Designing a minibinder against the cyanophage Pam3 plug protein gp18

A lone arginine is the only charged residue in the site we are considering, a patch of strands and loops on a cyanophage Pam3 protein containing the baseplate plug gp18 domain. Around it lie tyrosines, aliphatic side chains, amides and a glycine-rich loop.

The target sequence: MQVIPLQAIPNQRFNIVLNDQNCTLHLYQRRDYMFLDLSVDNVVIRQGMICLVNINLLNYPVNGFSGYLFFADNSDAGGTPVYDQLGSRYTLFYMTEEEANV

The starting binder, 93 residues long: DEEFDEEFDEILEEEIPGDDPENKKAMKAIKKLRKKFKKKMKKAKSEDEKFDENQDFLRELFEALMKRFGKDPSKVSKIMEKLNKVIVKFVQQ

This is the structural model for those sequences.
């Protein structure tokens, strides 16, 4: 399991290696919700993945990306990720399929 | 598709017992969203369309649950997690 470092800002795009996959993540706020776009090796995998806690943001397995992306709420109060609480209350994690199958 | 409805309903009945008028209202709204989702999934012709419809359904479910249980967001998250597992099984069929 790998913590994805985030800045507490409304819009960010960055490159990160996740399980030997060269990923580009674009995380952005639209009104009440945050959304995530994922590319691997400059191939768009998913756009507009709604950021909810405790679910795989990709929903189900996709061609071109292996693993799970999910948000956790470190406060256990529930709710939905918002930009000014990224990294503190709301943490983005990457898990391999092996790690998620427990 | 009867399997999807049965599994989905089991979670709803467990988490949203039908003896409360506010729960009945929420249940009616959620079942309406599920019917809409099933129609849209049947109409979807590409993987991207299916993903978009799934995203819309998740958002609409979250909003409906927050409307009923917004004072207890952890309950909403618990229900969403359980429903999502059933939704994933349905979409992958």
């Amino acid at each position: 399991m790998q913590v994805i470092p985030l800045q507490a800002i409304p819009n960010q795009r960055f490159n990160i290696v996740l399980n030997d996959q060269n990923c580009t993540l674009h995380l952005y706020q639209r009104r009440d919700y945050m959304f995530l776009d994922l590319s691997v090796d400059n191939v768009v995998i998913r756009q507009g993945m709604i950021c909810l806690v405790n679910i795989n943001l990709l929903n189900y397995p996709v061609n071109g990306f292996s693993g799970y992306l999910f948000f956790a709420d470190n406060s256990d109060a529930g709710g939905t990720p918002v930009y000014d609480q990224l990294g503190s209350r709301y943490t983005l994690f990457y898990m391999t399929e092996e790690e998620a199958n427990v | 598709d009867e399997e999807f409805d049965e599994e989905f309903d089991e979670i709803l009945e467990e988490e949203i017992p039908g003896d409360d008028p506010e729960n009945k209202k929420a249940m009616k709204a959620i079942k309406k969203l599920r019917k809409k989702f099933k129609k849209k999934m049947k109409k979807a012709k590409s993987e991207d369309e299916k993903f978009d419809e799934n995203q819309d359904f998740l958002r609409e479910l979250f909003e409906a649950l927050m409307k009923r249980f917004g004072k207890d967001p952890s309950k909403v998250s618990k229900i969403m997690e359980k429903l999502n597992k059933v939704i994933v099984k349905f979409v992958q069929q």

Every structure and binding effect described here is a prediction from computation, and none has been measured. The binder meets the site with helix 3, which crosses target R46, I50 and Y33, and helix 4, which follows the loops. Mutations are always in the binder, and each design is built from and compared with the best so far, called the parent sequence.

1. Binder E47, in helix 3, forms a salt bridge with target R46 and both hydrogen-bonds to and rests against target Y60. What happens if E47R reverses its charge? The design ranks lower. The new arginine only grazes target Y60 and P61, and the likely cost is trading attraction to R46 for repulsion.

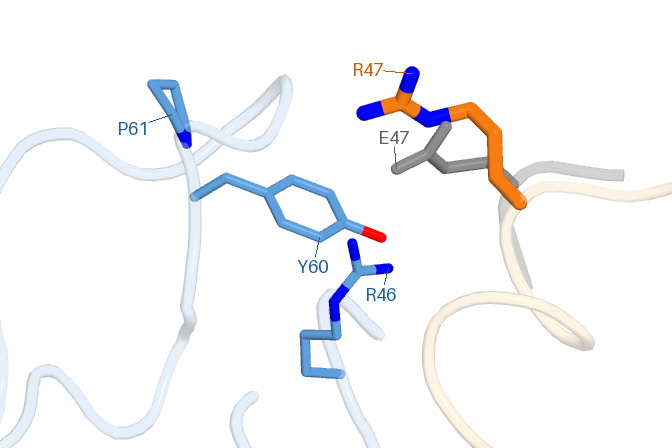
E47R near target R46, Y60 and P61, with the old side chain gray, the new one orange and target residues blue. In every panel, a dashed line is a polar contact in that particular model; the text follows the consensus of the predictions, so the two can differ.

2. Binder R59, further along helix 3, lies against target Y33 and I50. What does R59A do? Predicted affinity falls sharply, and the binder can no longer be placed reliably. An arginine's long stem can cover rings and aliphatic groups, and alanine is probably too short to do so.

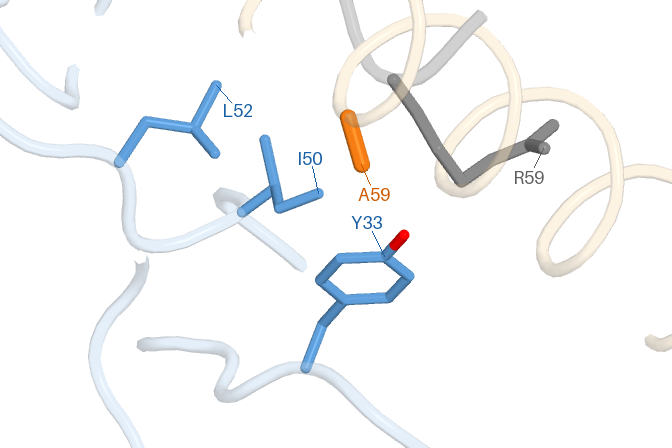
R59A with target Y33, I50 and L52.

3. In helix 3, binder F51 sits against target R46, M49 and L58, while binder N54 hydrogen-bonds to target N59. How does F51D/N54Y fare? Computed binding drops steeply, leaving no trustworthy pose. Putting a charge beside methionine and leucine is a plausible cause, but the new tyrosine may share the blame.

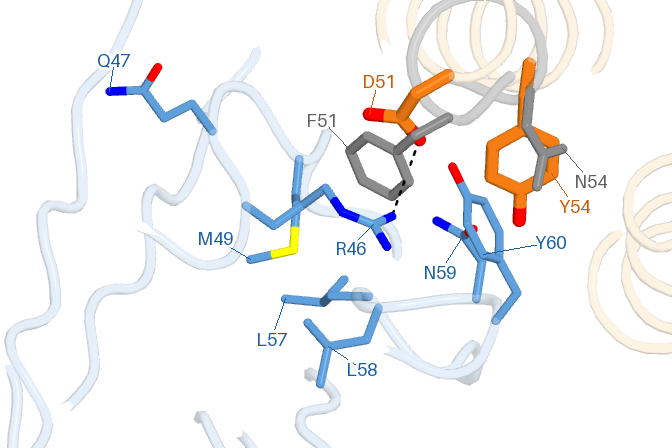
F51D/N54Y with target R46, M49, L58 and N59.

4. Binder Q55, in helix 3, hydrogen-bonds to the backbone of target I50 and to target N59. What follows from Q55W? The predicted effect is strongly negative, and the binder's position becomes uncertain. Glutamine's slim amide can both donate and accept hydrogen bonds, a role that a bulky indole probably cannot fill here.

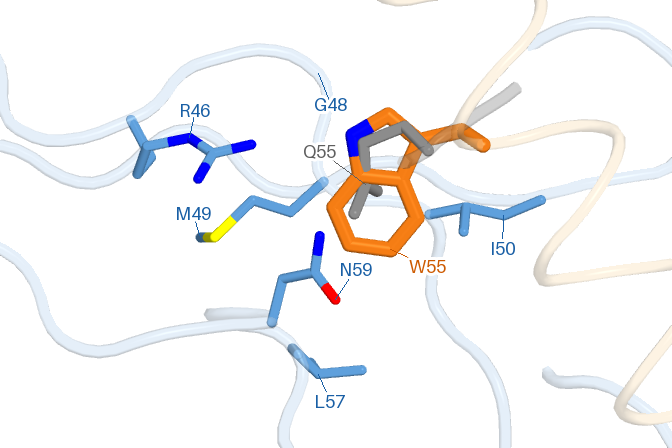
Q55W with target M49, I50 and N59.

5. Binder E47 engages target R46 and Y60, while binder L58, also in helix 3, just brushes target L52, I55 and N59. What about E47D/L58G? This design ranks far lower and has no dependable pose. Aspartate keeps the charge with less reach, and glycine tends to destabilize helices, but their effects cannot be separated here.

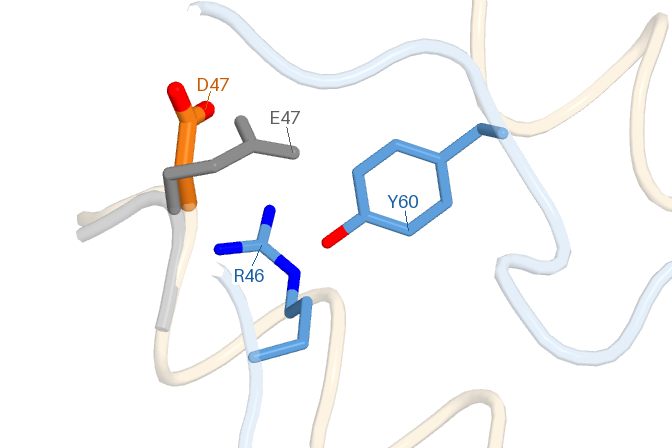
E47D beside target R46 and Y60.

6. Q55Y puts a ring tipped with a hydroxyl where the binder's glutamine bonds to target I50 and N59. What should we expect? The design is predicted to bind much more weakly, with no convincing placement. As with tryptophan, the ring likely lacks the shape needed to replace the amide.

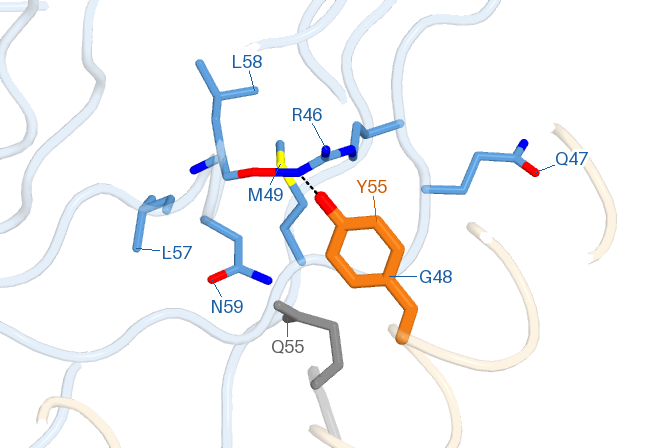
Q55Y with target G48, M49 and N59.

7. Binder R59 covers target Y33 and I50, and binder E81, in helix 4, lightly touches target N54 and I55. Where does R59M/E81Q lead? Computed binding goes down. The methionine keeps Y33 but loses I50, and the glutamine settles against target N54. Binder F51 shifts from target L58 to Y60, and binder V88 meets target N59. Losing I50 may matter, though neither mutation is tested alone.

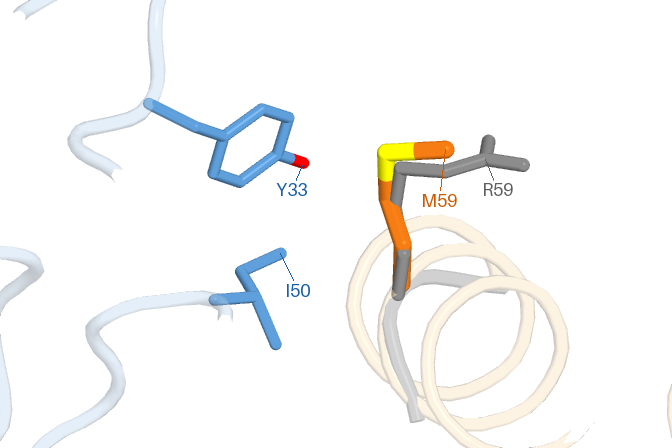
R59M with target Y33 and I50.

8. E47Q keeps the shape of the binder glutamate that contacts target R46 and Y60, while removing its charge. Does that make a difference? The predicted effect is negative. The salt bridge disappears and only a hydrogen bond involving backbone links the residue to Y60, suggesting that the acid contributes in this parent sequence.

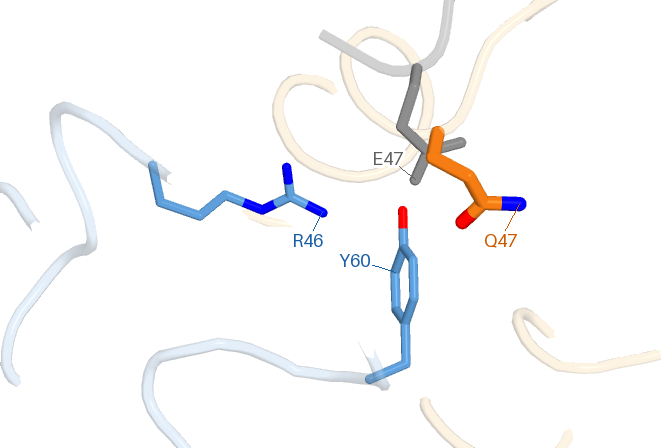
E47Q near target R46 and Y60.

9. Binder Q55 bonds to target I50 and N59, and binder E63, in helix 3, leans on and hydrogen-bonds to target Y33. What comes of making both nonpolar with Q55M/E63F? Predicted affinity plunges, and no reliable complex emerges. Neither new side chain can make the old hydrogen bonds. The earlier results cast suspicion on position 55, without clearing position 63.

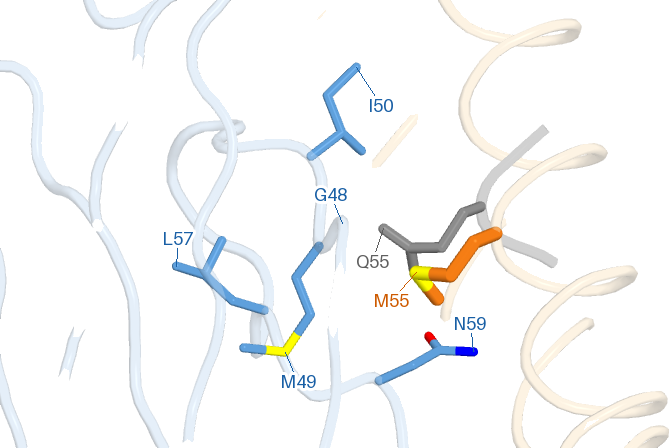
Q55M with target M49, I50 and N59.

10. How does E47K, a lysine in place of the binder's partner for target R46 and Y60, behave? It ranks far lower, and its pose is unresolved. Repulsion from R46 is again a reasonable inference, though the contacts do not explain why lysine fares worse than arginine.

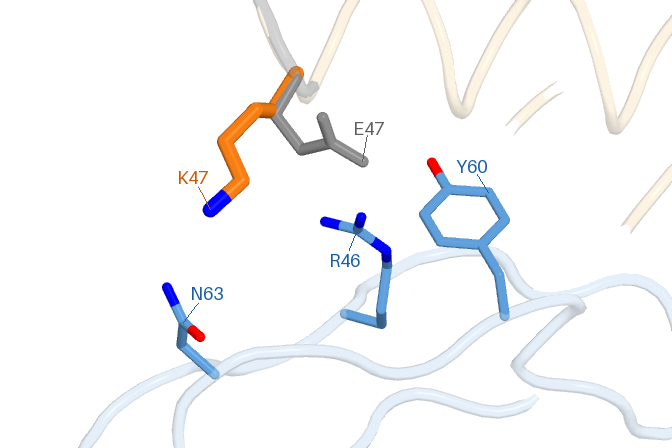
E47K near target R46 and Y60.

11. Binder N54 hydrogen-bonds to target N59, and binder S74, in helix 4, makes a backbone-to-backbone hydrogen bond with target A77. What is the effect of N54H/S74A? The design is predicted to bind more tightly and becomes the parent sequence. The histidine lies against target N59 and Y60, and the alanine keeps the backbone bond. Binder L58 now meets target I50, and binder N84 and V88 engage target N59, which loses its bond to binder Q55. Broader packing may explain the gain, but neither mutation can claim it alone.

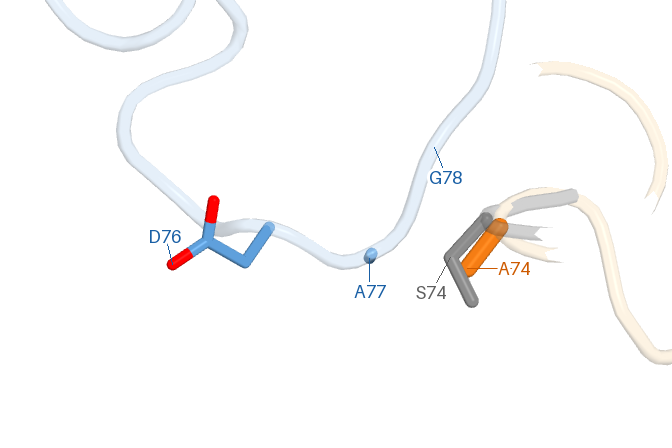
S74A beside target D76, A77 and G78.

12. Binder P73, in helix 4, rests on target G78. What does P73G bring? Predicted affinity falls. The glycine only skims target A77, G78 and G79, while binder L58 loses target I50 and binder V88 loses target Y60. Proline's rigid ring probably both covers the loop and steadies the helix.

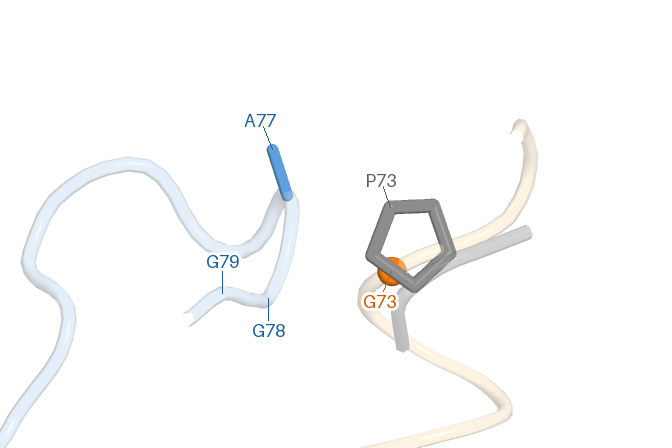
P73G with target A77, G78 and G79.

13. Binder M66, in helix 3, has no consistent contact with the target. Does M66K change anything? The ranking is essentially unchanged, and the parent sequence stays. Lysine finds no lasting partner either, as we might expect outside the interface.

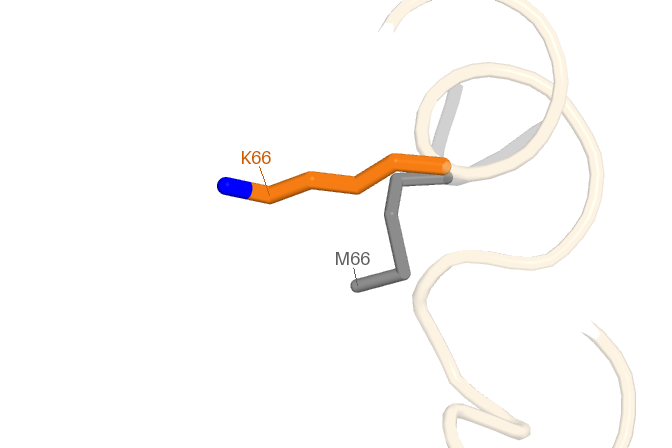
M66K, with no target residue close enough to be drawn.

14. Binder S77, in helix 4, makes only glancing contact with target V53, G78 and G79. What happens with S77N? Computed binding goes up greatly, and this becomes the parent sequence. The asparagine nestles against V53 and hydrogen-bonds to the backbone of G79. Glycine leaves its backbone accessible, and the longer amide seems to reach it where serine falls short.

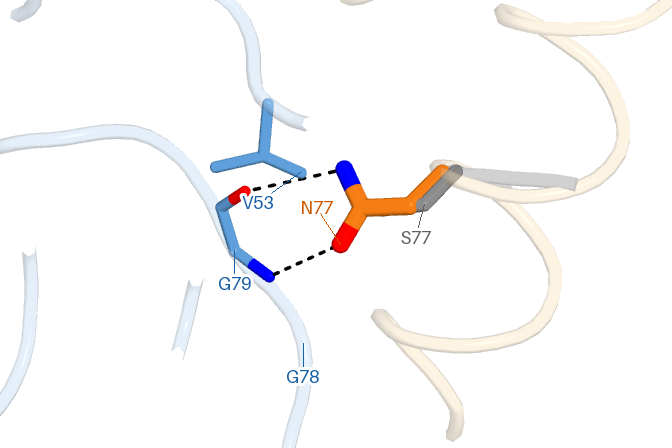
S77N with target V53, G78 and G79.

15. Binder N77 now contacts target V53 and G79, while binder E81 still only brushes target N54 and I55. How does N77S/E81L compare? It ranks far lower. The serine touches and hydrogen-bonds to target N54 instead, the leucine hardly reaches that residue, and binder L58 loses target I50. Undoing the asparagine is the likely cause, although leucine may contribute.

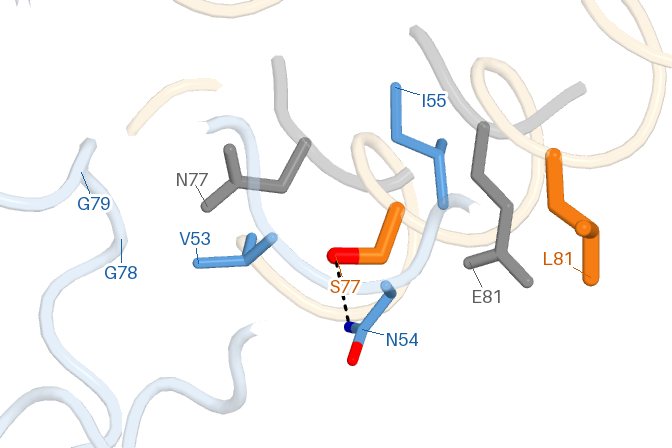
N77S/E81L with target V53, N54, I55 and G79.

16. In the current parent sequence, binder E63 leans on target Y33 without a hydrogen bond. What does E63N do? The predicted effect is about neutral, and the mutation is not kept. Asparagine retains the contact and adds a hydrogen bond to Y33, while binder F51 gains target Y60. The new bond may simply replace one to water.

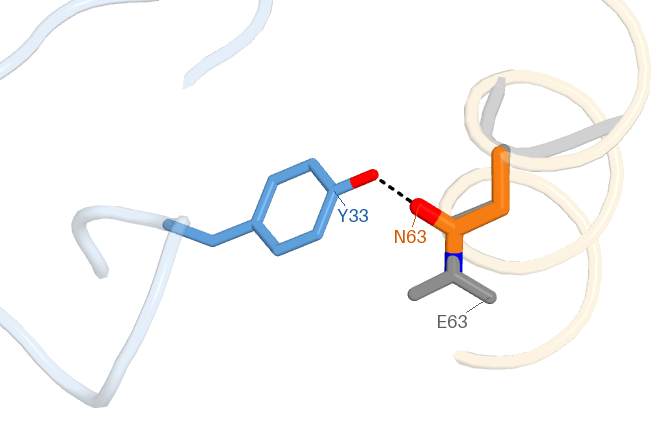
E63N beside target Y33.

17. By now binder E47 has no persistent target contact, and binder F62, in helix 3, sits against target Y33, L52 and T80. What do we get from E47D/F62H? Predicted affinity rises, giving a new parent sequence. The aspartate forms a salt bridge with target R46, and the histidine stays against Y33 and L52 while hydrogen-bonding to Y33 and T80. Binder Q55 regains its bond to target N59 as binder N84 loses its own, and binder N77 also bonds to the backbone of target G78. Either mutation could be responsible, but aspartate is evidently tolerated here, which points toward L58G as the trouble in design 5.

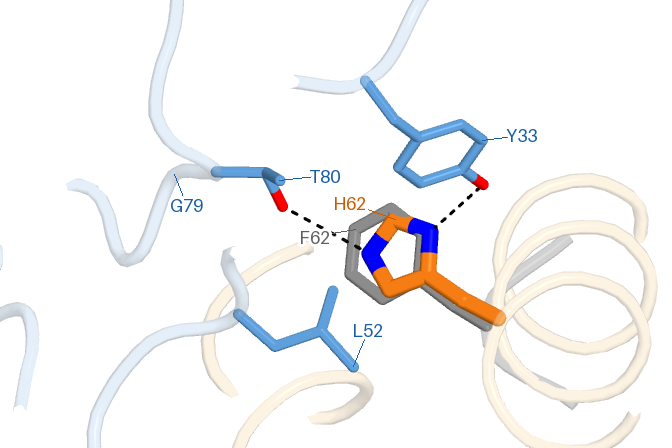
F62H with target Y33, L52 and T80.

18. Binder F51 now lies against target R46, M49 and N59, and binder Q55 bonds to target I50 and N59. What if F51L/Q55S shrinks both? The design is predicted to bind far more weakly, and in a different pose. The leucine meets target Y28, R30 and F35, while the serine touches target R30, R31 and F35 and bonds to the backbone of R30. Together, the smaller side chains apparently cannot hold the original site.

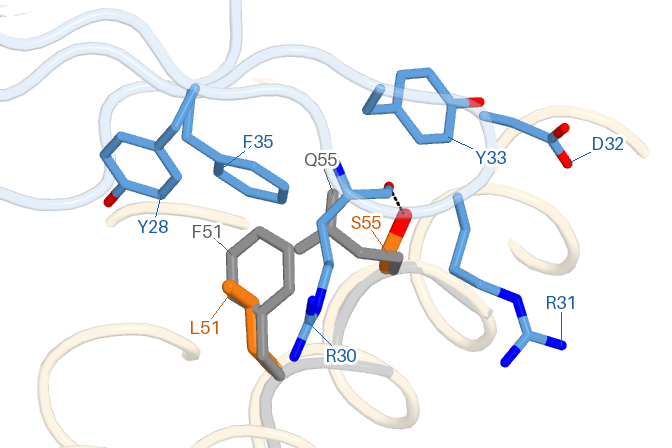
F51L/Q55S with target Y28, R30, R31 and F35, and the parent binder superimposed.

The best overall is design 17, which carries E47D/N54H/F62H/S74A/S77N. It ranks far higher than the start, and its interface is predicted with confidence.

Its sequence: DEEFDEEFDEILEEEIPGDDPENKKAMKAIKKLRKKFKKKMKKAKSDDEKFDEHQDFLRELHEALMKRFGKDPAKVNKIMEKLNKVIVKFVQQ

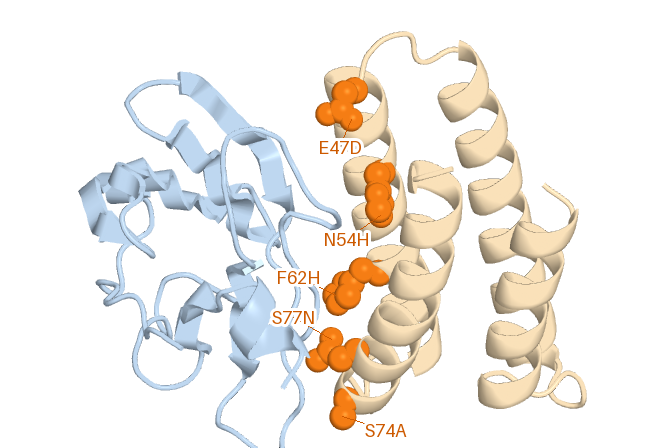
The whole final complex, with the target pale blue, the binder pale orange and side chains that differ from the start as orange spheres.

What, then, does this target want from a binder? At the center of helix 3, the predictions favor glutamine at 55, bonding to target N59 and the backbone of target I50, and a long arginine at 59, covering target Y33 and I50. They favor an acid at 47 facing target R46, which binder D48 also pairs with in the final complex. Phenylalanine at 51, leucine at 58 and histidines at 54 and 62 complete this face, although each was changed only alongside another mutation.

In helix 4, the predictions favor proline at 73 and, in the clearest single gain, asparagine at 77 reaching the backbone of the target's glycine-rich loop. Binder V88, V91 and Q92 cover target Y60 but were never varied. Positions 63 and 66 appear to allow some freedom. The predictions argue against a positive charge or neutral amide at 47, a large ring at 55, alanine at 59 and glycine at 73.